# What Does a DUF2203 Domain-Containing Protein Ask of a Nanobody?

The target is a DUF2203 domain-containing protein from a Chloroflexota bacterium, possibly one domain of it.

Target sequence: MPRRFSREEADALLPEIAPHLTQLRDLKHQNDETRSAVDDLQSTLKGNGHGLDVDMARLSRALQSTGAAINGLIERVTSLGVEVKDLELGLVDFRGERDGREIYLCWKLGEERVAFWHELNAGYASRQPLD

Starting nanobody, with each chain numbered sequentially from its first residue: EVQLQASGGGLVQAGGSLRLSCAASGSISSFYIMAWYRQSPGKERELVAKSFSKSANYADSVKGRFTISNDAAKNTVDLQMNSLKPEDTAVYYCNARNLLVVGSPGGRGNVWGQGTQVTVSS

Modelled complex:
Amino acid sequence: MPRRFSREEADALLPEIAPHLTQLRDLKHQNDETRSAVDDLQSTLKGNGHGLDVDMARLSRALQSTGAAINGLIERVTSLGVEVKDLELGLVDFRGERDGREIYLCWKLGEERVAFWHELNAGYASRQPLD
Amino acid sequence: EVQLQASGGGLVQAGGSLRLSCAASGSISSFYIMAWYRQSPGKERELVAKSFSKSANYADSVKGRFTISNDAAKNTVDLQMNSLKPEDTAVYYCNARNLLVVGSPGGRGNVWGQGTQVTVSS
């Protein structure tokens, strides 16, 4: 069965996962910059079809390295039973229960504690206060 | 950028089983949210099941009957459908949401496969 969290259990994980989510957000920004550099290089080389293979290979390796680091951190967070939902916001969900049914407890970087929830088929935009 | 191809649909009698498979052209990693949707004629596309890392979520109408599973080695996301009912008749679509691209400038984070028809006869 999927792990279910009380609000208190989810709160207890925040000190452990917040640094990982901060690092994930930084890595996502790095990935965005590298992808932008790829786009810029491809735009510069359009019409010729022959760019510098060394530059493209370097950018490709950077994307692979950043992707591998992101995967490792996501797996570390998810091994705790936490579901990562948005790398930019540092947004996570914890499976919880409310009124006899499964829900998500919802938290993101910058929030002091787990204070929101939403339905399993909904997301951040529709989340409701717990109190 | 991955491309998705759904397969495994067909005609089956009520109470029967089918296994749908969604093959990906590229590596599916921990930052992809994988999902199956379905669409019946005249209705909106609805979520059937989704998988992220080791978690799975199901629509109420399929809980206990359908199982989503990922196979990273084969780059597939499968939907095992048991105890099929006529109301499960639909075109089934697989979807991948890439967390690396969601919220990025100019990025598109959703990729859809072509559908596969499932028909359940009474």

Every structure and every verdict on binding here is computed, reflecting how good the interface is predicted to be; no experiment stands behind any of them.

## 1. N57V

Take Asn57, in the binder's CDR2, and make it valine. Does the binder become less sticky toward the target? No, it is predicted to become stickier, and N57V becomes the incumbent. What is traded? Asn57 hydrogen-bonds to the target's Arg95. Val57 gives that up and rests against the target's Leu120 instead. A plausible reading is that a greasy side chain suits a greasy neighbor here, well enough to repay the lost hydrogen bond.

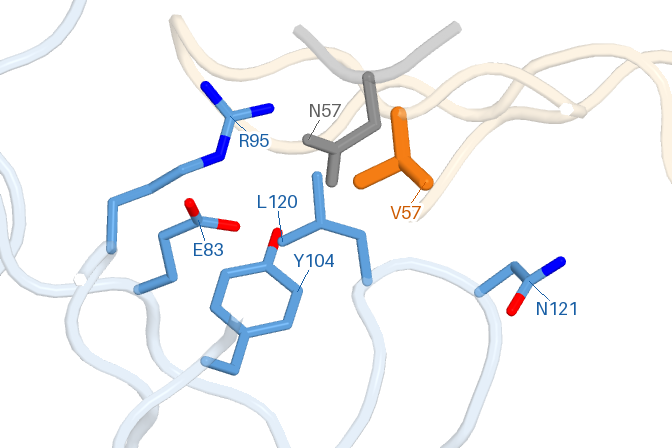
Close-up of N57V near the target's Arg95, Tyr104 and Leu120, with the old side chain in gray, the new one in orange and the target's residues in blue. Each close-up shows one of several predicted models, with close polar atoms joined by dashes; a bond that most other predictions lack is treated as absent in the text.

## 2. F52V, L99R and L100A

Now three mutations arrive together: F52V in CDR2, with L99R and L100A in CDR3. How does this variant bind the target compared with the incumbent? Far more weakly, according to the prediction, so the incumbent stays. In the incumbent, Phe52 lies against the target's Thr78, Glu83 and Val84, Leu99 against Lys85 and Leu87, and Leu100 against Ile70. For the variant, the model cannot settle on a reliable placement. All three changes cut back greasy surface, which may be the trouble, but nothing here tells us which one matters most.

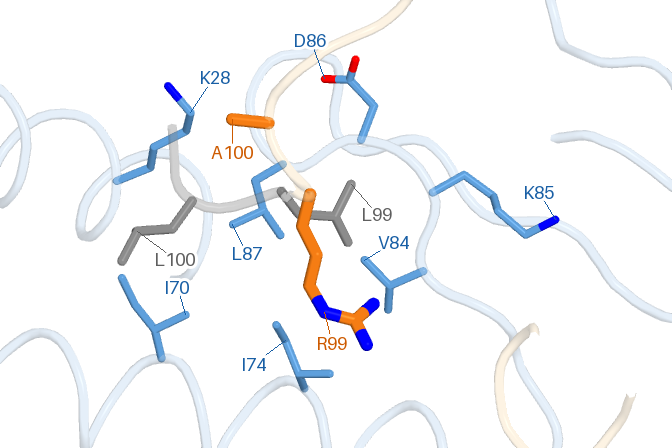
Close-up of L99R and L100A, the variant laid onto the earlier design's pose, with the target's Ile70, Lys85 and Leu87 among the residues drawn.

## 3. S53R and A56T

Stay in CDR2 and combine S53R with A56T. Will the pair let the binder engage the target more strongly? No, the prediction is much less strongly, and the incumbent holds. What was there before? Ser53 hydrogen-bonds to the target's Thr78 and sits against it, while the backbone of Ala56 hydrogen-bonds to the target's Arg95. With both residues changed, no trustworthy pose emerges. Arginine brings length and a full charge to a spot held by a small, neutral residue, and that may be costly. But can we blame it alone? Not from this round.

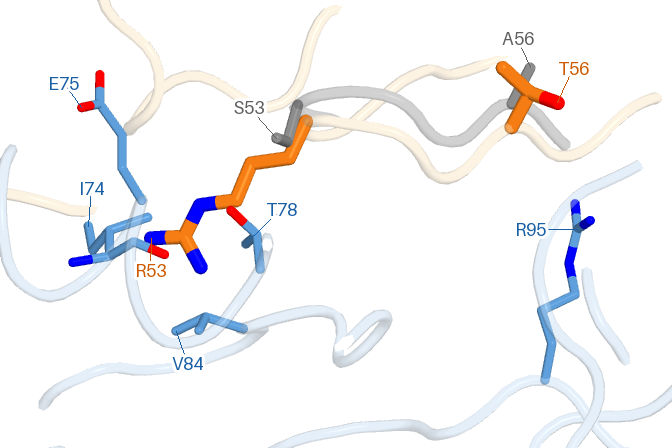
Close-up of S53R and A56T, the variant laid onto the earlier design's pose, with the target's Glu75, Thr78 and Arg95 among the residues drawn.

## 4. L99G

Here is a cleaner question: a single mutation in CDR3, L99G. Is it deleterious to binding of the target? Yes, strongly so by prediction, and the incumbent remains. Leu99 rests against the target's Lys85 and Leu87. Glycine has no side chain to put there, and the model no longer finds a dependable pose. Since nothing else changes, the loss belongs to this position. The likely reason is simply the missing greasy contact.

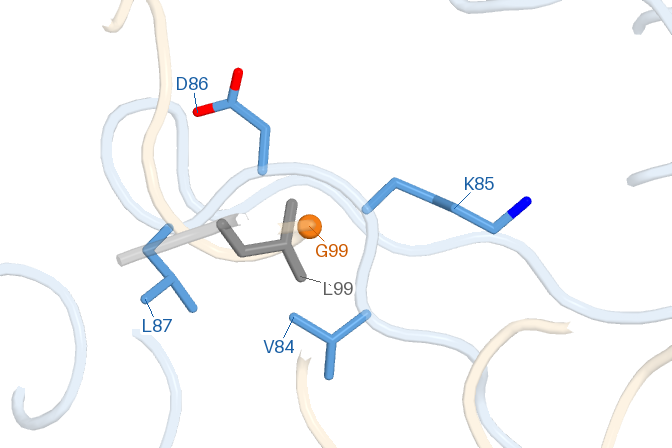
Close-up of L99G, the variant laid onto the earlier design's pose, with the target's Val84, Lys85, Asp86 and Leu87.

## 5. L100G and S104Y

Move along CDR3 and change two residues, L100G and S104Y. Will the target be bound less tightly? Yes, much less tightly, the computation suggests; the incumbent is unchanged. Leu100 lies against the target's Ile70, and Ser104 hydrogen-bonds to Lys28, Asp32 and Arg35. The variant has no pose solid enough to read new contacts from. Is it the lost leucine, or the bulky tyrosine in place of a small polar residue? Either could hurt, and the pair does not separate them.

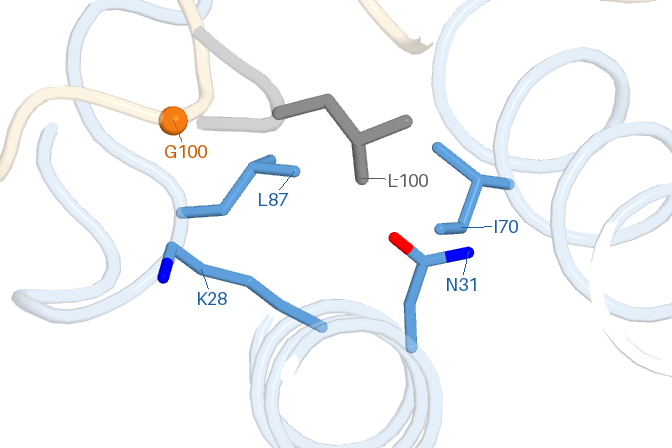
Close-up of L100G, with the target's Lys28, Asn31, Ile70 and Leu87.

## 6. S55H and A56T

Back to CDR2, with S55H and A56T together. Does the binder become less sticky toward the target? No, it is expected to be stickier, and this pair joins the incumbent. Ser55 had a hydrogen bond to the target's Glu83. His55 leaves it, settles against Met1 and Thr78, and its side chain hydrogen-bonds to the backbone of Thr78. Thr56 is only loosely near the target's Arg95, without the backbone hydrogen bond Ala56 made.

Elsewhere, the binder's Lys50 gains a salt bridge with the target's Glu83 and a hydrogen bond to Tyr104, and the backbone of Leu47 hydrogen-bonds to Asn121. Phe52 loses its contact with Val84. Histidine's larger ring, which can both pack and hydrogen-bond, probably helps, though the two mutations share the credit.

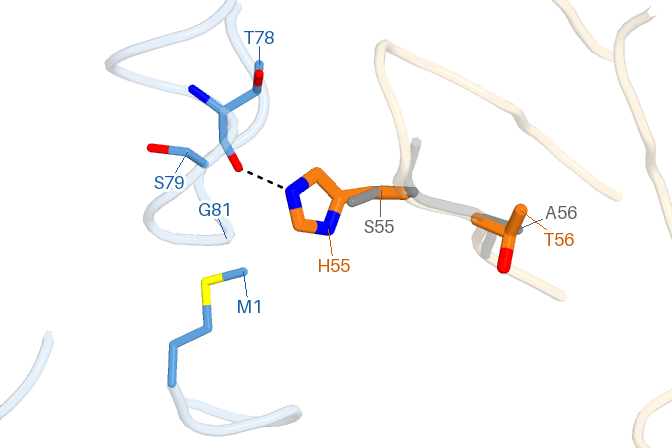
Close-up of S55H and A56T, the old binder laid onto the new pose, with the target's Met1, Thr78, Ser79 and Gly81.

## 7. F52Y, T56A and L100D

What if CDR2 takes F52Y and T56A while CDR3 takes L100D? Compared with the incumbent, this variant is predicted to bind far more weakly, and it is set aside. Phe52 sits against the target's Thr78 and Glu83, Thr56 is loosely near Arg95, and Leu100 lies against Ile70. None of these survives in a pose we can rely on. Aspartate puts a negative charge where leucine met a greasy isoleucine, a likely contributor. Still, three changes came at once, so that remains a suspicion.

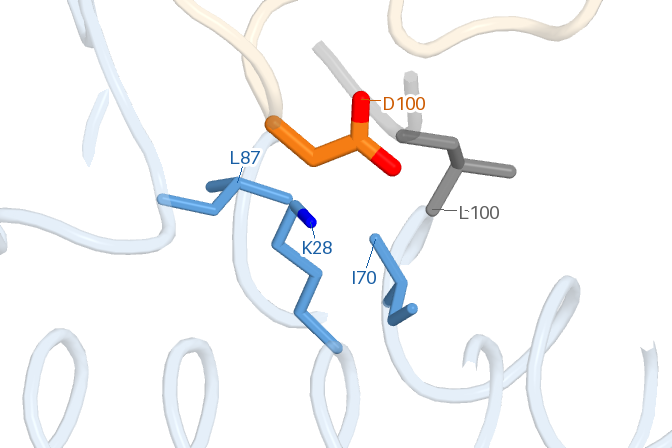
Close-up of L100D, the variant laid onto the earlier design's pose, with the target's Lys28, Ile70 and Leu87.

## 8. S30F, S53T and L99A

Now spread the mutations over all three loops: S30F in CDR1, S53T in CDR2 and L99A in CDR3. Will they let the binder engage the target more strongly? No, far less strongly in the model's judgment, and the incumbent stands. Ser30 hydrogen-bonds to the target's Asn71 and touches Glu75; Ser53 hydrogen-bonds to Glu75 and Thr78; Leu99 covers Val84, Lys85 and Leu87. The variant yields no firm pose. Remember L99G? Alanine also gives up most of leucine's greasy bulk, so L99A is a reasonable suspect, but the other two cannot be cleared.

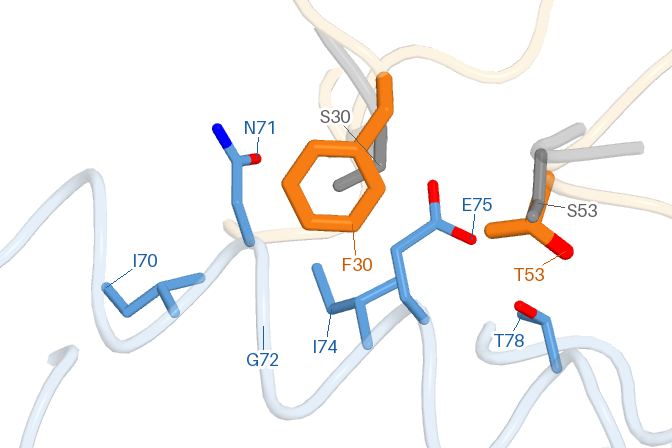
Close-up of S30F and S53T, the variant laid onto the earlier design's pose, with the target's Asn71, Ile74, Glu75 and Thr78 among the residues drawn.

## 9. S53R

We met S53R in company; here it comes alone. Is it deleterious to binding of the target? Yes, the prediction is severe, and the incumbent is kept. This time there is a pose to inspect, but a different one. Ser53 had hydrogen bonds to the target's Glu75 and Thr78. Arg53 instead lies against Leu41 and forms a salt bridge with Asp55. So does a salt bridge guarantee a better binder? Evidently not in this prediction: one new charged contact seems not to repay the loss of the earlier arrangement.

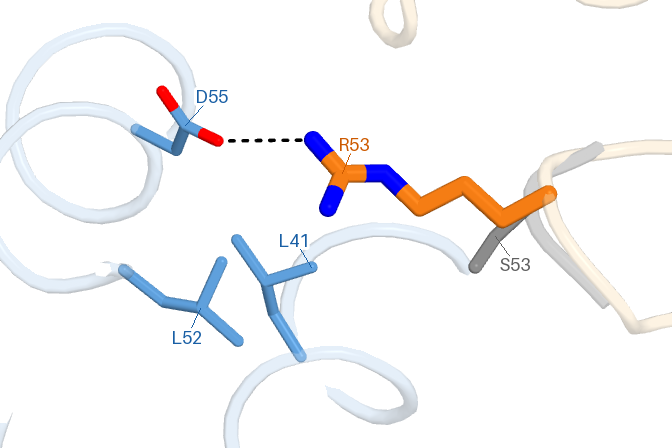
Close-up of S53R, the old binder laid onto the new pose, with the target's Leu41, Leu52 and Asp55.

## 10. S104G

In CDR3, try S104G by itself. Will the target be bound less tightly? Yes, much less tightly by prediction, and the incumbent stays in place. Ser104 hydrogen-bonds to the target's Lys28 and Asp32; Gly104 keeps no lasting contact. There are gains elsewhere, with Phe52 meeting Val84 and His55 meeting Gly81, yet they do not make up the difference. The simplest inference is that the lost polar side chain matters in this setting.

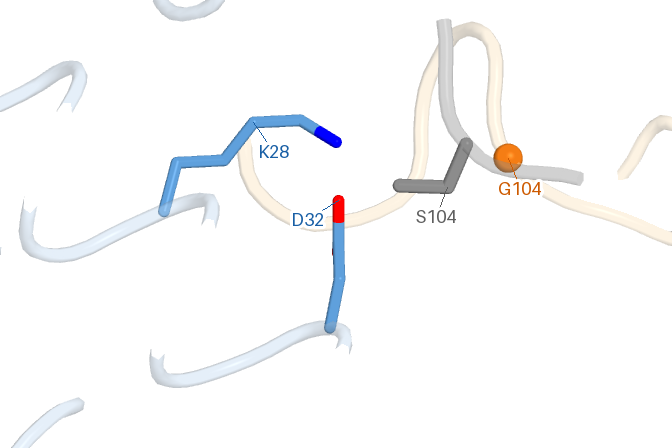
Close-up of S104G, with the target's Lys28 and Asp32.

## 11. F52H, S53L and S104G

Keep S104G, but add F52H and S53L in CDR2. Does the binder become less sticky toward the target? No, it is modelled as stickier, and this trio becomes part of the incumbent. Leu53 swaps hydrogen bonds for packing against the target's Glu75 and Thr78. His52 only grazes Ile74 and Val84, where Phe52 had covered Thr78 and Glu83. Gly104 stays loosely near Lys28 and Asp32.

Around them, the backbone of Ser30 gains a hydrogen bond to Asn71, Leu47 now lies against Asn121, and His55 reaches Gly81. Gone are the Leu47 backbone hydrogen bond and Lys50's bonds to Glu83 and Tyr104. Since S104G alone fared badly, the CDR2 changes presumably change its cost, but how they share the benefit is open.

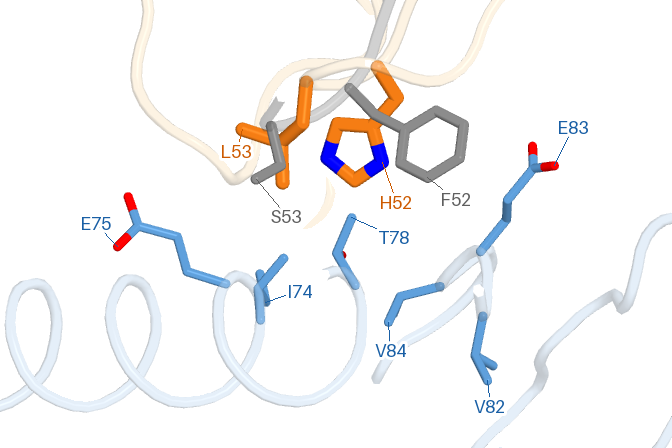
Close-up of S53L and F52H, with the target's Ile74, Glu75, Thr78 and Val84 among the residues drawn.

## 12. H52F

Can we now put phenylalanine back, with H52F alone? Compared with the incumbent, this variant is predicted to bind far more weakly, so His52 stays. That is curious. His52 has only light contact with the target's Ile74 and Val84, and Phe52 served earlier designs well enough. Now the model finds no convincing pose. The contacts do not explain why; what we can say is that the preference at position 52 seems to depend on its surroundings.

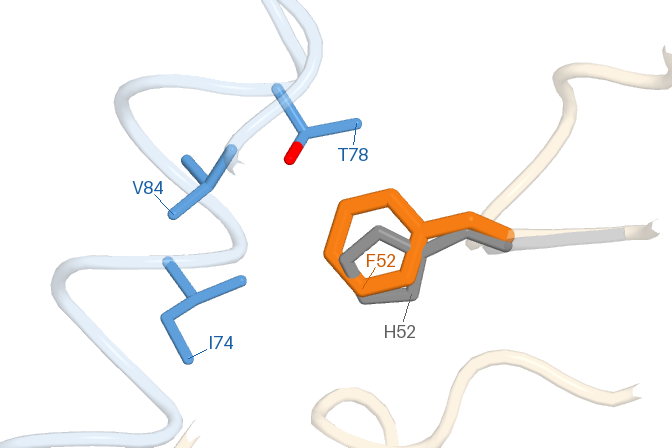
Close-up of H52F, the variant laid onto the earlier design's pose, with the target's Ile74, Thr78 and Val84.

## 13. S30Q, V102A and G103Q

Next, S30Q in CDR1 joins V102A and G103Q in CDR3. Will they let the binder engage the target more strongly? No, much less strongly, the model predicts, and the incumbent survives. The pose shifts. Gln30 keeps a hydrogen bond to the target's Asn71 but loses the backbone bond and the contact with Ile74. Ala102 loses its backbone hydrogen bond to Lys28, while the backbone of Gln103 gains one to Asp86.

Phe31 finds Gly67 and Ile70, and Arg45's backbone reaches Asn121, but Leu47, Leu53 and His55 each lose a contact. New contacts do not compensate here, and the culprit cannot be singled out.

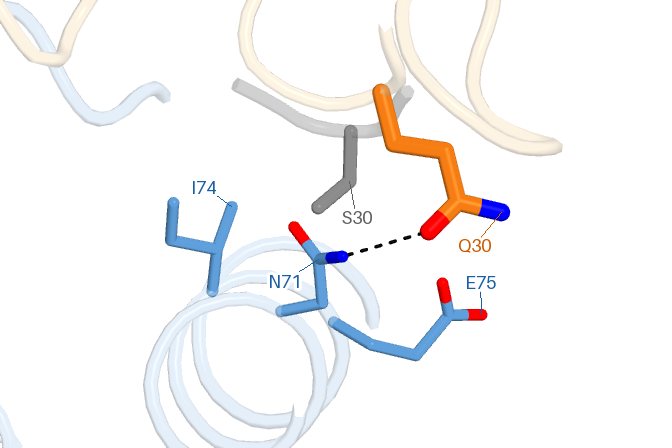
Close-up of S30Q, with the target's Asn71, Ile74 and Glu75.

## 14. H52F and L53R

Suppose H52F returns, now with L53R beside it. Is the pair deleterious to binding of the target? Yes, heavily so by prediction, and the incumbent is untouched. Leu53 had been resting against the target's Glu75 and Thr78, with His52 lightly touching Ile74 and Val84. No reliable pose replaces them. Should we be surprised? H52F alone was already enough to cause a large loss, so this round adds little about Arg53, except that it brings no rescue.

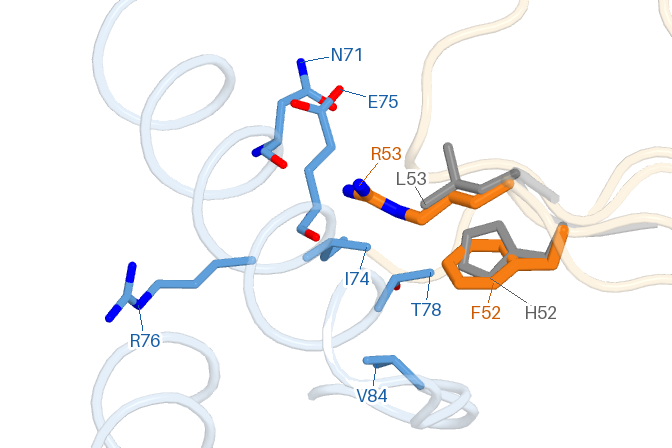
Close-up of L53R and H52F, the variant laid onto the earlier design's pose, with the target's Ile74, Glu75, Thr78 and Val84 among the residues drawn.

## 15. S30Y and G104R

Consider two larger side chains, S30Y in CDR1 and G104R in CDR3. Will the target be bound less tightly? Yes, far less tightly in the prediction, and the incumbent remains. Tyr30 lies against the target's Asn71 but drops Ser30's hydrogen bonds to it. Arg104 makes a salt bridge with Asp32, yet also comes close to Arg35, a like charge. Meanwhile the binder's Arg97 loses its salt bridge with Asp86, and Pro105 loses Asp32. That crowding of like charges may hurt, but the two mutations cannot be told apart.

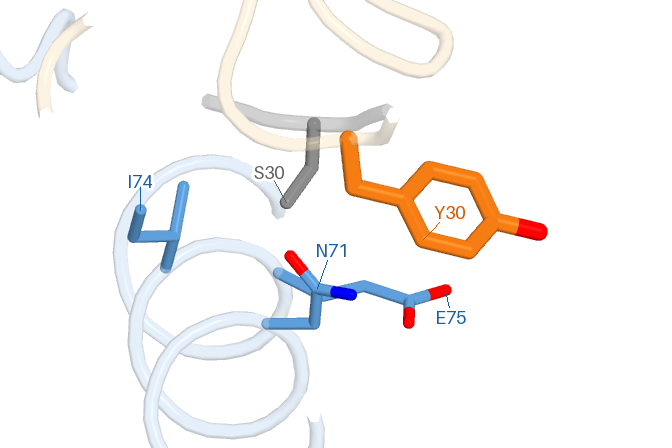
Close-up of S30Y, with the target's Asn71, Ile74 and Glu75.

## 16. G104L

And if position 104 takes a greasy residue instead, with G104L alone? Does the binder become less sticky toward the target? Yes, it is predicted to be less sticky, a plain loss rather than a drastic one, and the incumbent keeps its glycine. Leu104 lies against the target's Asp32, and Leu100 returns to Ile70. In exchange, Arg97 loses its salt bridge with Asp86, Leu100 leaves Asn31, and the backbone of Val102 loses Lys28. A greasy side chain beside a charged aspartate is a modest match, which may be part of the reason.

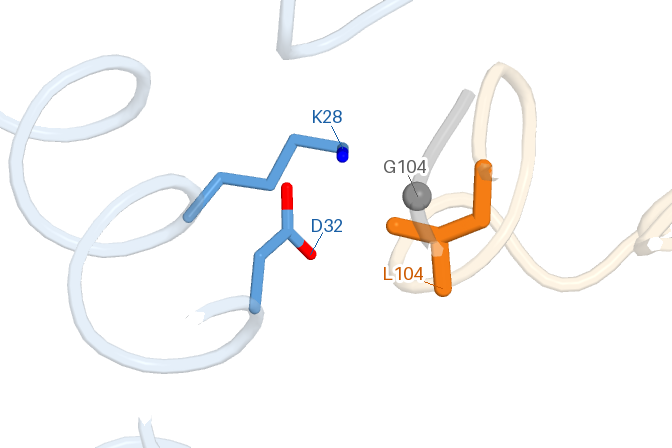
Close-up of G104L, with the target's Lys28 and Asp32.

## Where does this leave us?

The overall best is the incumbent from round 11, carrying F52H, S53L, S55H, A56T, N57V and S104G. It is predicted to be far better than the starting design, with only moderate confidence in its interface.

Final design: EVQLQASGGGLVQAGGSLRLSCAASGSISSFYIMAWYRQSPGKERELVAKSHLKHTVYADSVKGRFTISNDAAKNTVDLQMNSLKPEDTAVYYCNARNLLVVGGPGGRGNVWGQGTQVTVSS

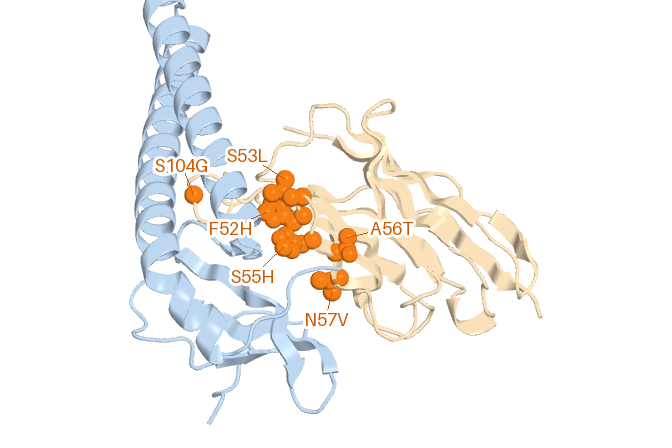
The whole final complex, with the target in pale blue, the binder in pale orange and the side chains that differ from the start shown as orange spheres.

## What does this target want from a binder?

First, the predictions favor a greasy CDR3 tip. Leucine at 99, against the target's Lys85 and Leu87, is the clearest case: glycine alone is very costly, and arginine and alanine fail in company. Leucine at 100 looks worth keeping too, though its replacements were never tested alone.

Second, they favor a CDR2 that fits closely. Valine at 57 suits Leu120. Histidine at 55 does well near Thr78, Gly81 and Glu83, with Thr56 alongside. At 53, serine and then leucine serve, while arginine is best avoided. Histidine at 52 is preferred once Leu53 and Gly104 are present, for reasons the contacts leave unclear.

Third, keep Ser30, small and able to hydrogen-bond to Asn71; phenylalanine, glutamine and tyrosine all appear in losing combinations, though never alone. Position 104 depends on context: serine beats glycine in one setting, and glycine beats leucine in another.

And charge? It seems to help where it finds a partner without disturbing the rest, as Arg97 does with the target's Asp86 and Lys63 with Glu102. A new salt bridge bought by displacing the existing fit is, on these predictions, a poor bargain.